Side-chain edits to an antibody Fv directed at ribosomal protein bS18

The starting design is an antibody Fv modelled against the bacterial small ribosomal subunit protein bS18, where it sits mainly on the end of a helix and the C-terminal tail that follows. All structures and outcomes here come from computational prediction, not from an assay.

Target sequence: MAKTGYRRFRPRVKVCYFCKEKIEEIDYKDVETLKKFLTPRGKILPRRNTGVCAKHQRQLARAIKRAREMALLPYIVY

Starting design: VH: QVQLVQSGAEVKKPGASVKVSCKAFGYTFTKSLIHWVRQAPGQGLEWVGWIAADDGFTNYAQKFQGRVTMTRDTSISTAYMELSRLRSDDTAVYYCARRRLKTPALDIWGQGTMVTVSS VL: DIQMTQSPSSVSASVGDRVTIACRASESIDLALNWYQQRPGKAPQLLIYAAKKLHSGVPSRFSGSGSGTDFTLTINSLQPEDFATYYCQQAYIGKLTFGGGTKLEIK

Predicted complex (target, then binder):
Amino acid sequence: MAKTGYRRFRPRVKVCYFCKEKIEEIDYKDVETLKKFLTPRGKILPRRNTGVCAKHQRQLARAIKRAREMALLPYIVY
Amino acid sequence: QVQLVQSGAEVKKPGASVKVSCKAFGYTFTKSLIHWVRQAPGQGLEWVGWIAADDGFTNYAQKFQGRVTMTRDTSISTAYMELSRLRSDDTAVYYCARRRLKTPALDIWGQGTMVTVSS
Amino acid sequence: DIQMTQSPSSVSASVGDRVTIACRASESIDLALNWYQQRPGKAPQLLIYAAKKLHSGVPSRFSGSGSGTDFTLTINSLQPEDFATYYCQQAYIGKLTFGGGTKLEIK
């Protein structure tokens, strides 16, 4: 079956969730918020899917890494 | 040398509280979690919770939620566990143990503190 | 919560024997499995982390294997000082859980 959309589903213009919520620093302890940005397998969703800005994407990655280290999210053995 | 040294044995009546201390030596205390694990006589190991030494964030086993408080004092590299409303089945040896952030294992253990709860 | 089941609960063996202890997780924990040794009257000590990595100072007769849900601790050429209780422990999620323990008695 041929795929008809070579680009992914059309990206919607999204405002960065963290900017919209006026969150200056992403808290690794806020697991419910972090989970919104993970796939079911626990991978970090790409910016194109979430609209998270570059600044907050870097913070999000650090927060998720720390939450895994602190065992608040599933530990991923690399 | 890296070690954790705990306070001495305690005998308590039901309904009382106990506070066990765990002093760290020989490493950077704030770059670790301190876990608390207990062992009732003749029984296995039971996780109570942990505290992050740098910011004091805690995570408790559900069984102890509402009865346990973990704190730390970074100026003296010491962690504390306080257990309230004690009952006889809280009788156990209480261990503190270090987890470094990069290694998900309890690599250094304190000597244990016997807490006996009896009427 | 992730349940950890150890078997056997106890084992008797002779010096020089090979002993195998099993640990099963109720769901996949990848390689996030630790093993501890507890000698009578002493605190537990880390033996193996990340399923198969020996902790510093642990003799090479100890080895760990497995991934996912099924894990094994093996002691080759059992020594008298190996008389102890052995615990597995998952390190996959923040609420740590231990196996019930395996008491190893030396004949």

Numbering is sequential along each chain. Heavy L33 and W50 lie against target M70, heavy W50 and F57 meet target L72, and heavy F57 also rests on target K29. Around this patch, heavy D54 forms a salt bridge with target R66, while heavy D55 and R99 hydrogen-bond to target Y28 and the E69 backbone, respectively. Along the tail, light G94 and Y92 make main-chain hydrogen bonds with target A71 and Y75. Light Y92 also covers target P74, heavy P104 meets target Y75, and light L31 reaches target V77. Each step builds on the current lead, initially this design.

The first step, light L31K in CDR-L1, leaves predicted affinity about the same. Leucine offers target V77 a nonpolar surface, whereas the lysine cannot be placed with confidence. The leucine contact seems dispensable, but the edit is not kept.

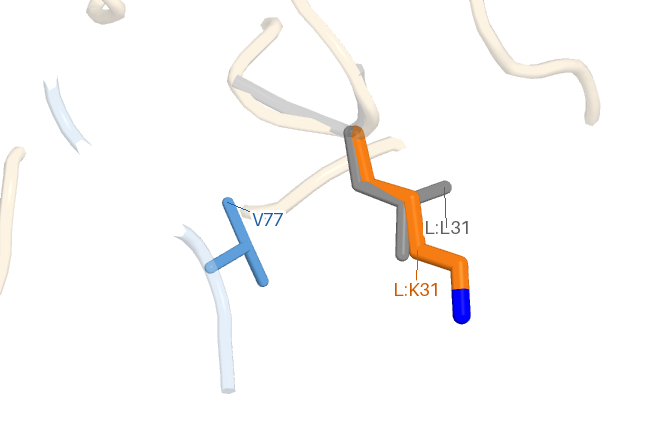
Light L31K laid onto the earlier pose near target V77, with the old side chain gray, the new one orange and the target blue. In every panel, a dashed line is a polar contact in that particular model; the discussion ignores those that don't recur across predictions.

Heavy R99K, in CDR-H3, is predicted to be harmless. Lysine, like arginine, donates a hydrogen bond to the backbone of target E69, which suggests that either long, basic side chain can serve. The starting design remains the current lead.

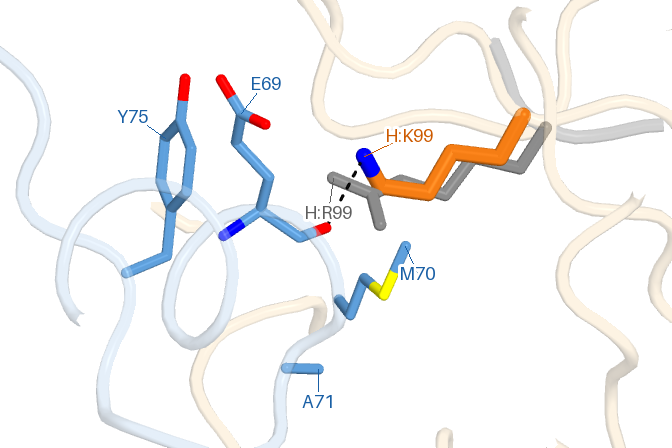
Heavy R99K with target E69, M70, A71 and Y75.

The next step combines heavy R99K and light L31K with light G94V in CDR-L3, and computed binding goes down. None of the new residues has a reliable position, so the fate of the contacts with target E69, V77 and A71 is unclear. The contacts do not explain the loss, and the combination is dropped.

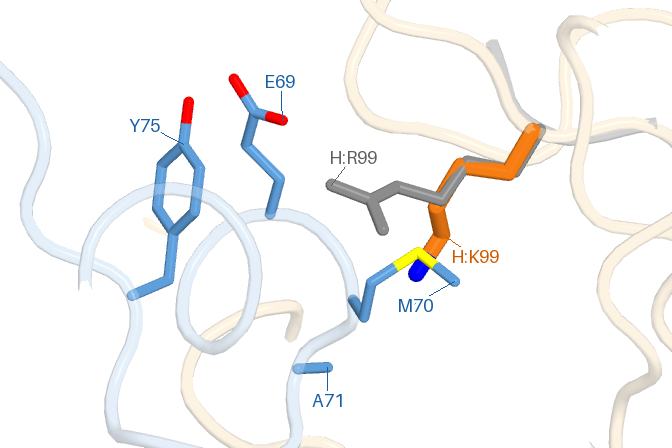
Heavy R99K laid onto the earlier pose, with target E69, M70, A71 and Y75.

With heavy R99K and light L31K joined instead by light A91I in CDR-L3, predicted affinity rises. Heavy K99 keeps the bond to target E69, and light K31 finds no lasting partner. Light 91 merely trades a glancing contact with target Y75 for one with A71, but the unedited light I93 now lies against target L73 and P74. The bulkier residue may settle the loop against the nonpolar tail, although it is not tested alone. All three edits enter the current lead.

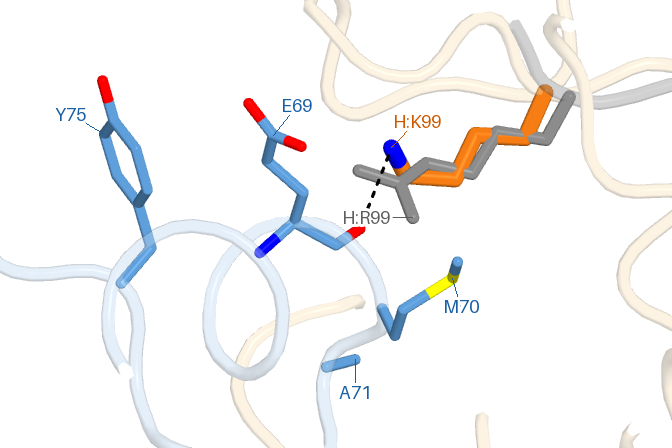
Heavy R99K beside target E69, M70, A71 and Y75.

Heavy D55Y, in CDR-H2, is predicted to weaken binding greatly. In the current lead, the aspartate hydrogen-bonds to target Y28 and forms a salt bridge with target R66. The tyrosine's placement is uncertain, but a large neutral ring is plausibly a poor substitute for a small acid beside this basic surface. Aspartate stays.

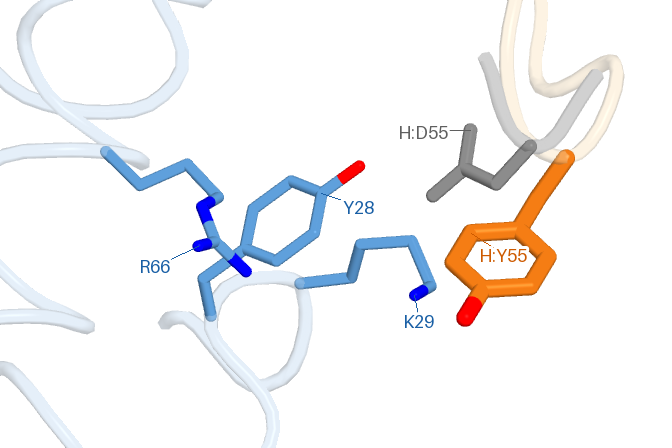
Heavy D55Y with target Y28, K29 and R66.

Light I91F makes little difference to computed binding. Isoleucine only grazes target A71, and phenylalanine grazes both A71 and Y75. The ring apparently adds no substantial packing, so the current lead keeps isoleucine.

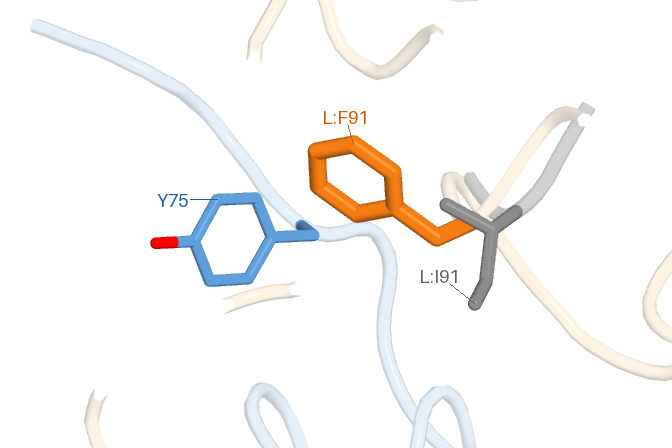
Light I91F near target Y75.

The following step is heavy A52Y, in CDR-H2, and predicted affinity rises sharply. Alanine scarcely reaches target M70. Tyrosine lies against target Y28 and M70 and hydrogen-bonds to R66, so it appears to fill unused space with a ring for the nonpolar surfaces and a hydroxyl for the arginine. Its neighbours adjust as well: heavy D54 loses its salt bridge with target R66, heavy D55 gains one with target K29, and heavy L101 comes to rest on target R66. This variant becomes the current lead.

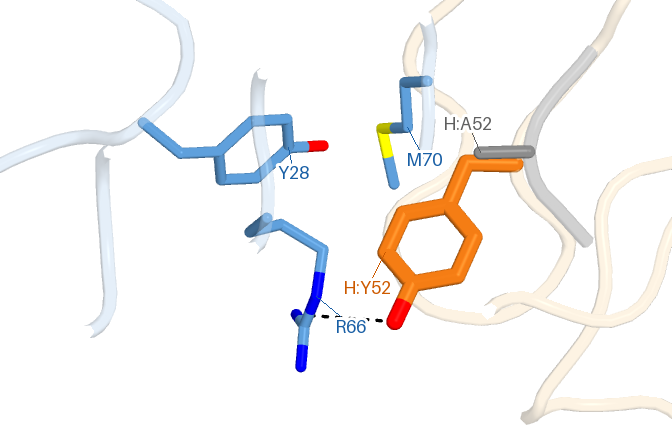
Heavy A52Y with target Y28, R66 and M70.

A variant carrying heavy L101V in CDR-H3, light D30N in CDR-L1 and light Y92F in CDR-L3 is expected to be a weaker binder. Heavy V101 retains target R66 and adds E69 and M70, but the hold on the tail loosens. Light 30 gives up a hydrogen bond to the target V77 backbone and only brushes I76. Light 92 loses its close packing on target P74 and Y75 along with its main-chain bond, and heavy P104 leaves target Y75. Heavy K102 also approaches the like-charged target K65. These changes could account for the decline, though no single edit can be blamed, and none is kept.

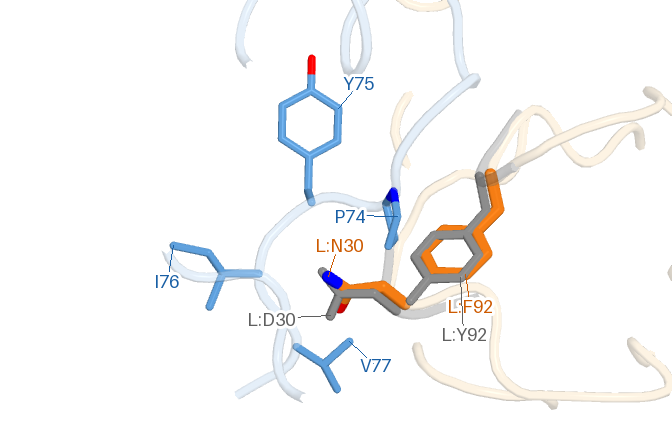
Light Y92F and D30N with target P74, Y75, I76 and V77.

When heavy F57E in CDR-H2 accompanies light Y92W and I93L in CDR-L3, computed binding goes down steeply. Both light replacements preserve their contacts along target L73 to Y75. Heavy F57, however, spans target Y28, K29 and L72, and glutamate retains only K29. In addition, heavy Y52 parts from target Y28, heavy D55 loses its bridge to target K29, and heavy L101 shifts from target R66 to M70. Removal of the phenyl ring is a plausible cause, but this step does not isolate it. The current lead stands.

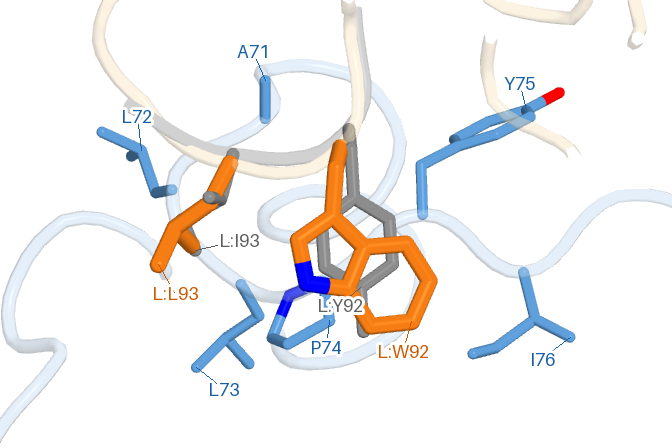
Light Y92W and I93L with target A71 through I76.

Light G94V, now made alone, is predicted to strengthen binding. Valine keeps glycine's main-chain bond to target A71 and adds a compact nonpolar side chain against A71 and L72, while heavy L101 gains contact with target M70. The same edit belonged to an unfavourable combination before light I91 and heavy Y52 were present, so its value seems to depend on its surroundings. It joins the current lead.

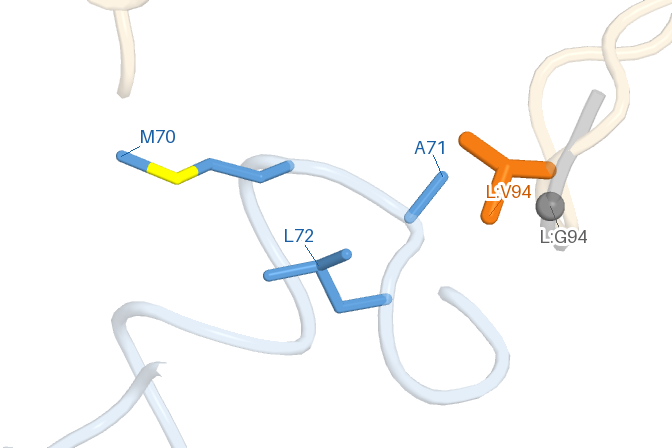
Light G94V with target M70, A71 and L72.

With heavy Y52Q, predicted affinity falls. Glutamine still meets target M70 but loses the packing on Y28 and the hydrogen bond to R66, and heavy L101 comes away from target R66 and M70. A flexible amide apparently cannot stand in for the phenol ring, and tyrosine is retained.

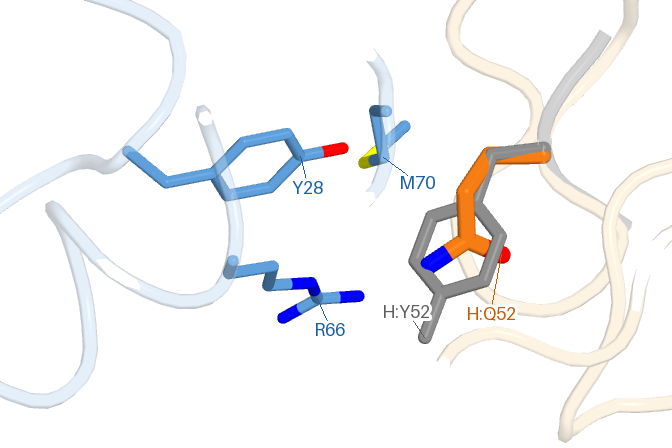
Heavy Y52Q with target Y28, R66 and M70.

Heavy F57W is predicted to be harmful. Tryptophan keeps phenylalanine's contacts with target Y28 and K29 but not with L72, and heavy L101 loses target M70. Ring shape therefore seems to matter as well as aromatic character. The edit is set aside.

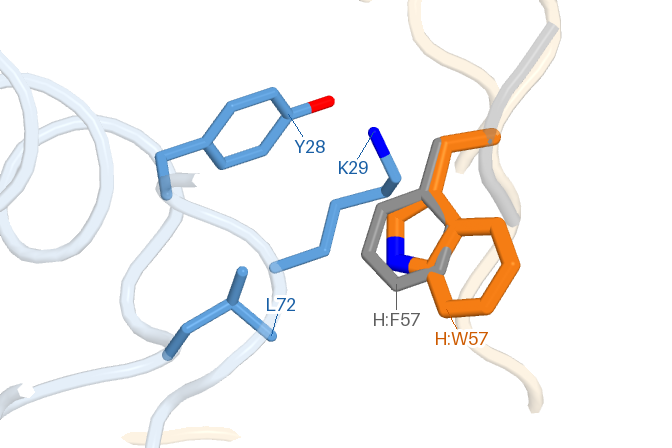
Heavy F57W with target Y28, K29 and L72.

Computed binding holds roughly level after light D30L. In the current lead the aspartate only skims target I76 and V77, whereas leucine sits against I76. That pairing is chemically sensible, but it may be too peripheral to matter, and it is not carried forward.

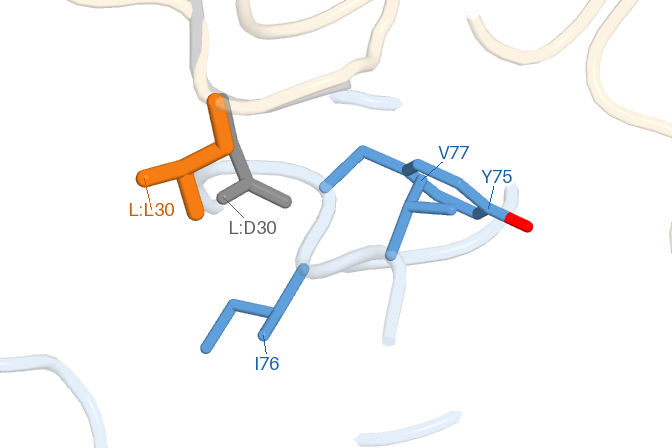
Light D30L with target Y75, I76 and V77.

Heavy F57I gives a design that is expected to be a weaker binder. Isoleucine reaches target K29 but neither Y28 nor L72, and the salt bridge from heavy D55 to target K29 disappears. Hydrophobicity without the breadth of a ring appears insufficient, so phenylalanine stays.

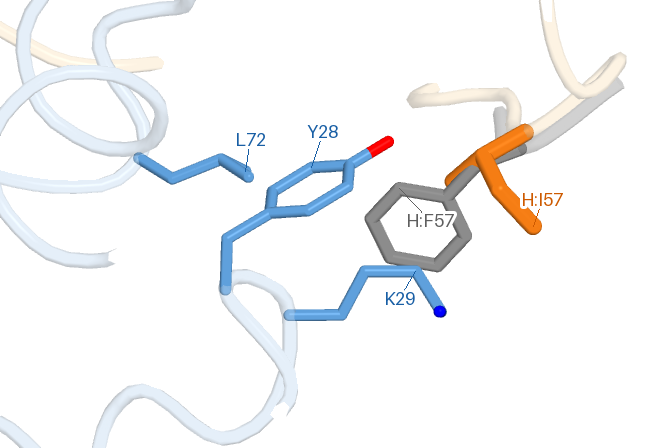
Heavy F57I with target Y28, K29 and L72.

Heavy Y52A restores the starting residue, and computed binding goes down. Alanine makes only faint contact with target Y28, R66 and M70, and heavy L101 loses its hold on the latter two. The salt bridge between heavy D54 and target R66 returns but does not seem to compensate. The current lead is unchanged.

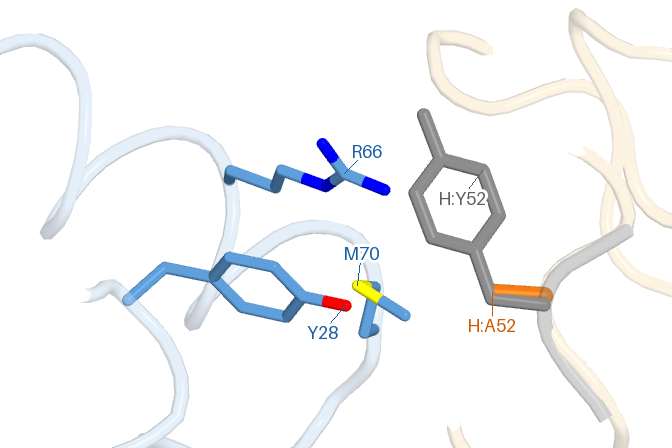
Heavy Y52A with target Y28, R66 and M70.

After heavy Y52I, predicted affinity falls a long way. Isoleucine has no dependable modelled position, so what replaces tyrosine's contacts with target Y28, R66 and M70 is unknown. It lacks a hydroxyl, and its branching near the backbone may crowd the site, but the latter is conjecture. The edit is discarded.

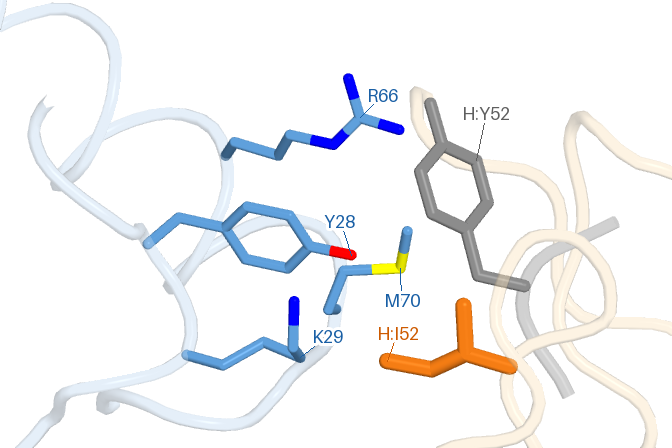
Heavy Y52I with target Y28, K29, R66 and M70.

Together, heavy D55N, heavy K102D in CDR-H3 and light K52S in CDR-L2 are predicted to weaken binding. Asparagine preserves the hydrogen bond to target Y28 but, being neutral, loses the salt bridge with K29. The other two positions have no persistent target contact before or after. Heavy F57 and light V94 also lose target L72, and heavy L101 loses target M70. The missing charge at heavy 55 is a reasonable suspect, though the other edits may contribute, and none is adopted.

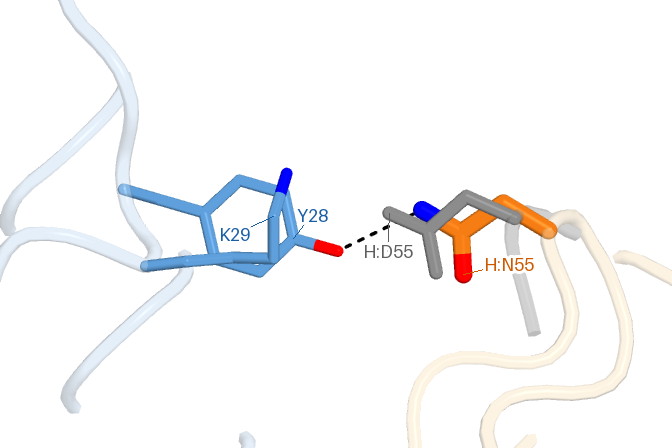
Heavy D55N with target Y28 and K29.

The best design overall thus carries heavy A52Y and R99K with light L31K, A91I and G94V. Its interface is modelled with confidence, and it is expected to be a much stronger binder than the starting design.

Final design: VH: QVQLVQSGAEVKKPGASVKVSCKAFGYTFTKSLIHWVRQAPGQGLEWVGWIYADDGFTNYAQKFQGRVTMTRDTSISTAYMELSRLRSDDTAVYYCARKRLKTPALDIWGQGTMVTVSS VL: DIQMTQSPSSVSASVGDRVTIACRASESIDKALNWYQQRPGKAPQLLIYAAKKLHSGVPSRFSGSGSGTDFTLTINSLQPEDFATYYCQQIYIVKLTFGGGTKLEIK

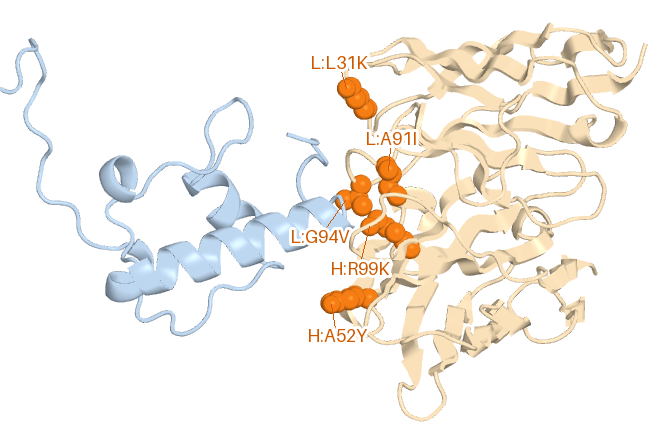
The final complex, with the target pale blue, the binder pale orange and the side chains that differ from the start as orange spheres.

For this target, the predictions favor aromatic packing around Y28, M70 and L72, bordered by polar contacts. Heavy 52 does best as tyrosine, which joins target Y28, R66 and M70, and heavy 57 as phenylalanine, which spans target Y28, K29 and L72. Aspartate at heavy 55 suits target Y28 and its basic neighbours, and either lysine or arginine at heavy 99 reaches the target E69 backbone. Heavy L33, W50, L101 and P104 supply further packing, although none is tested individually.

Along the tail, the predictions favor main-chain hydrogen bonds from light 92 and 94, supported by an aromatic ring at light 92, an aliphatic side chain at light 93 and, in the final background, valine at light 94. Single edits at light 30 and 31, or a ring in place of light I91, change little. What the predictions advise against is replacing heavy Y52 with a non-aromatic residue, reshaping heavy F57, removing the charge of heavy D55, or combining edits that loosen the backbone pairing with the target's tail.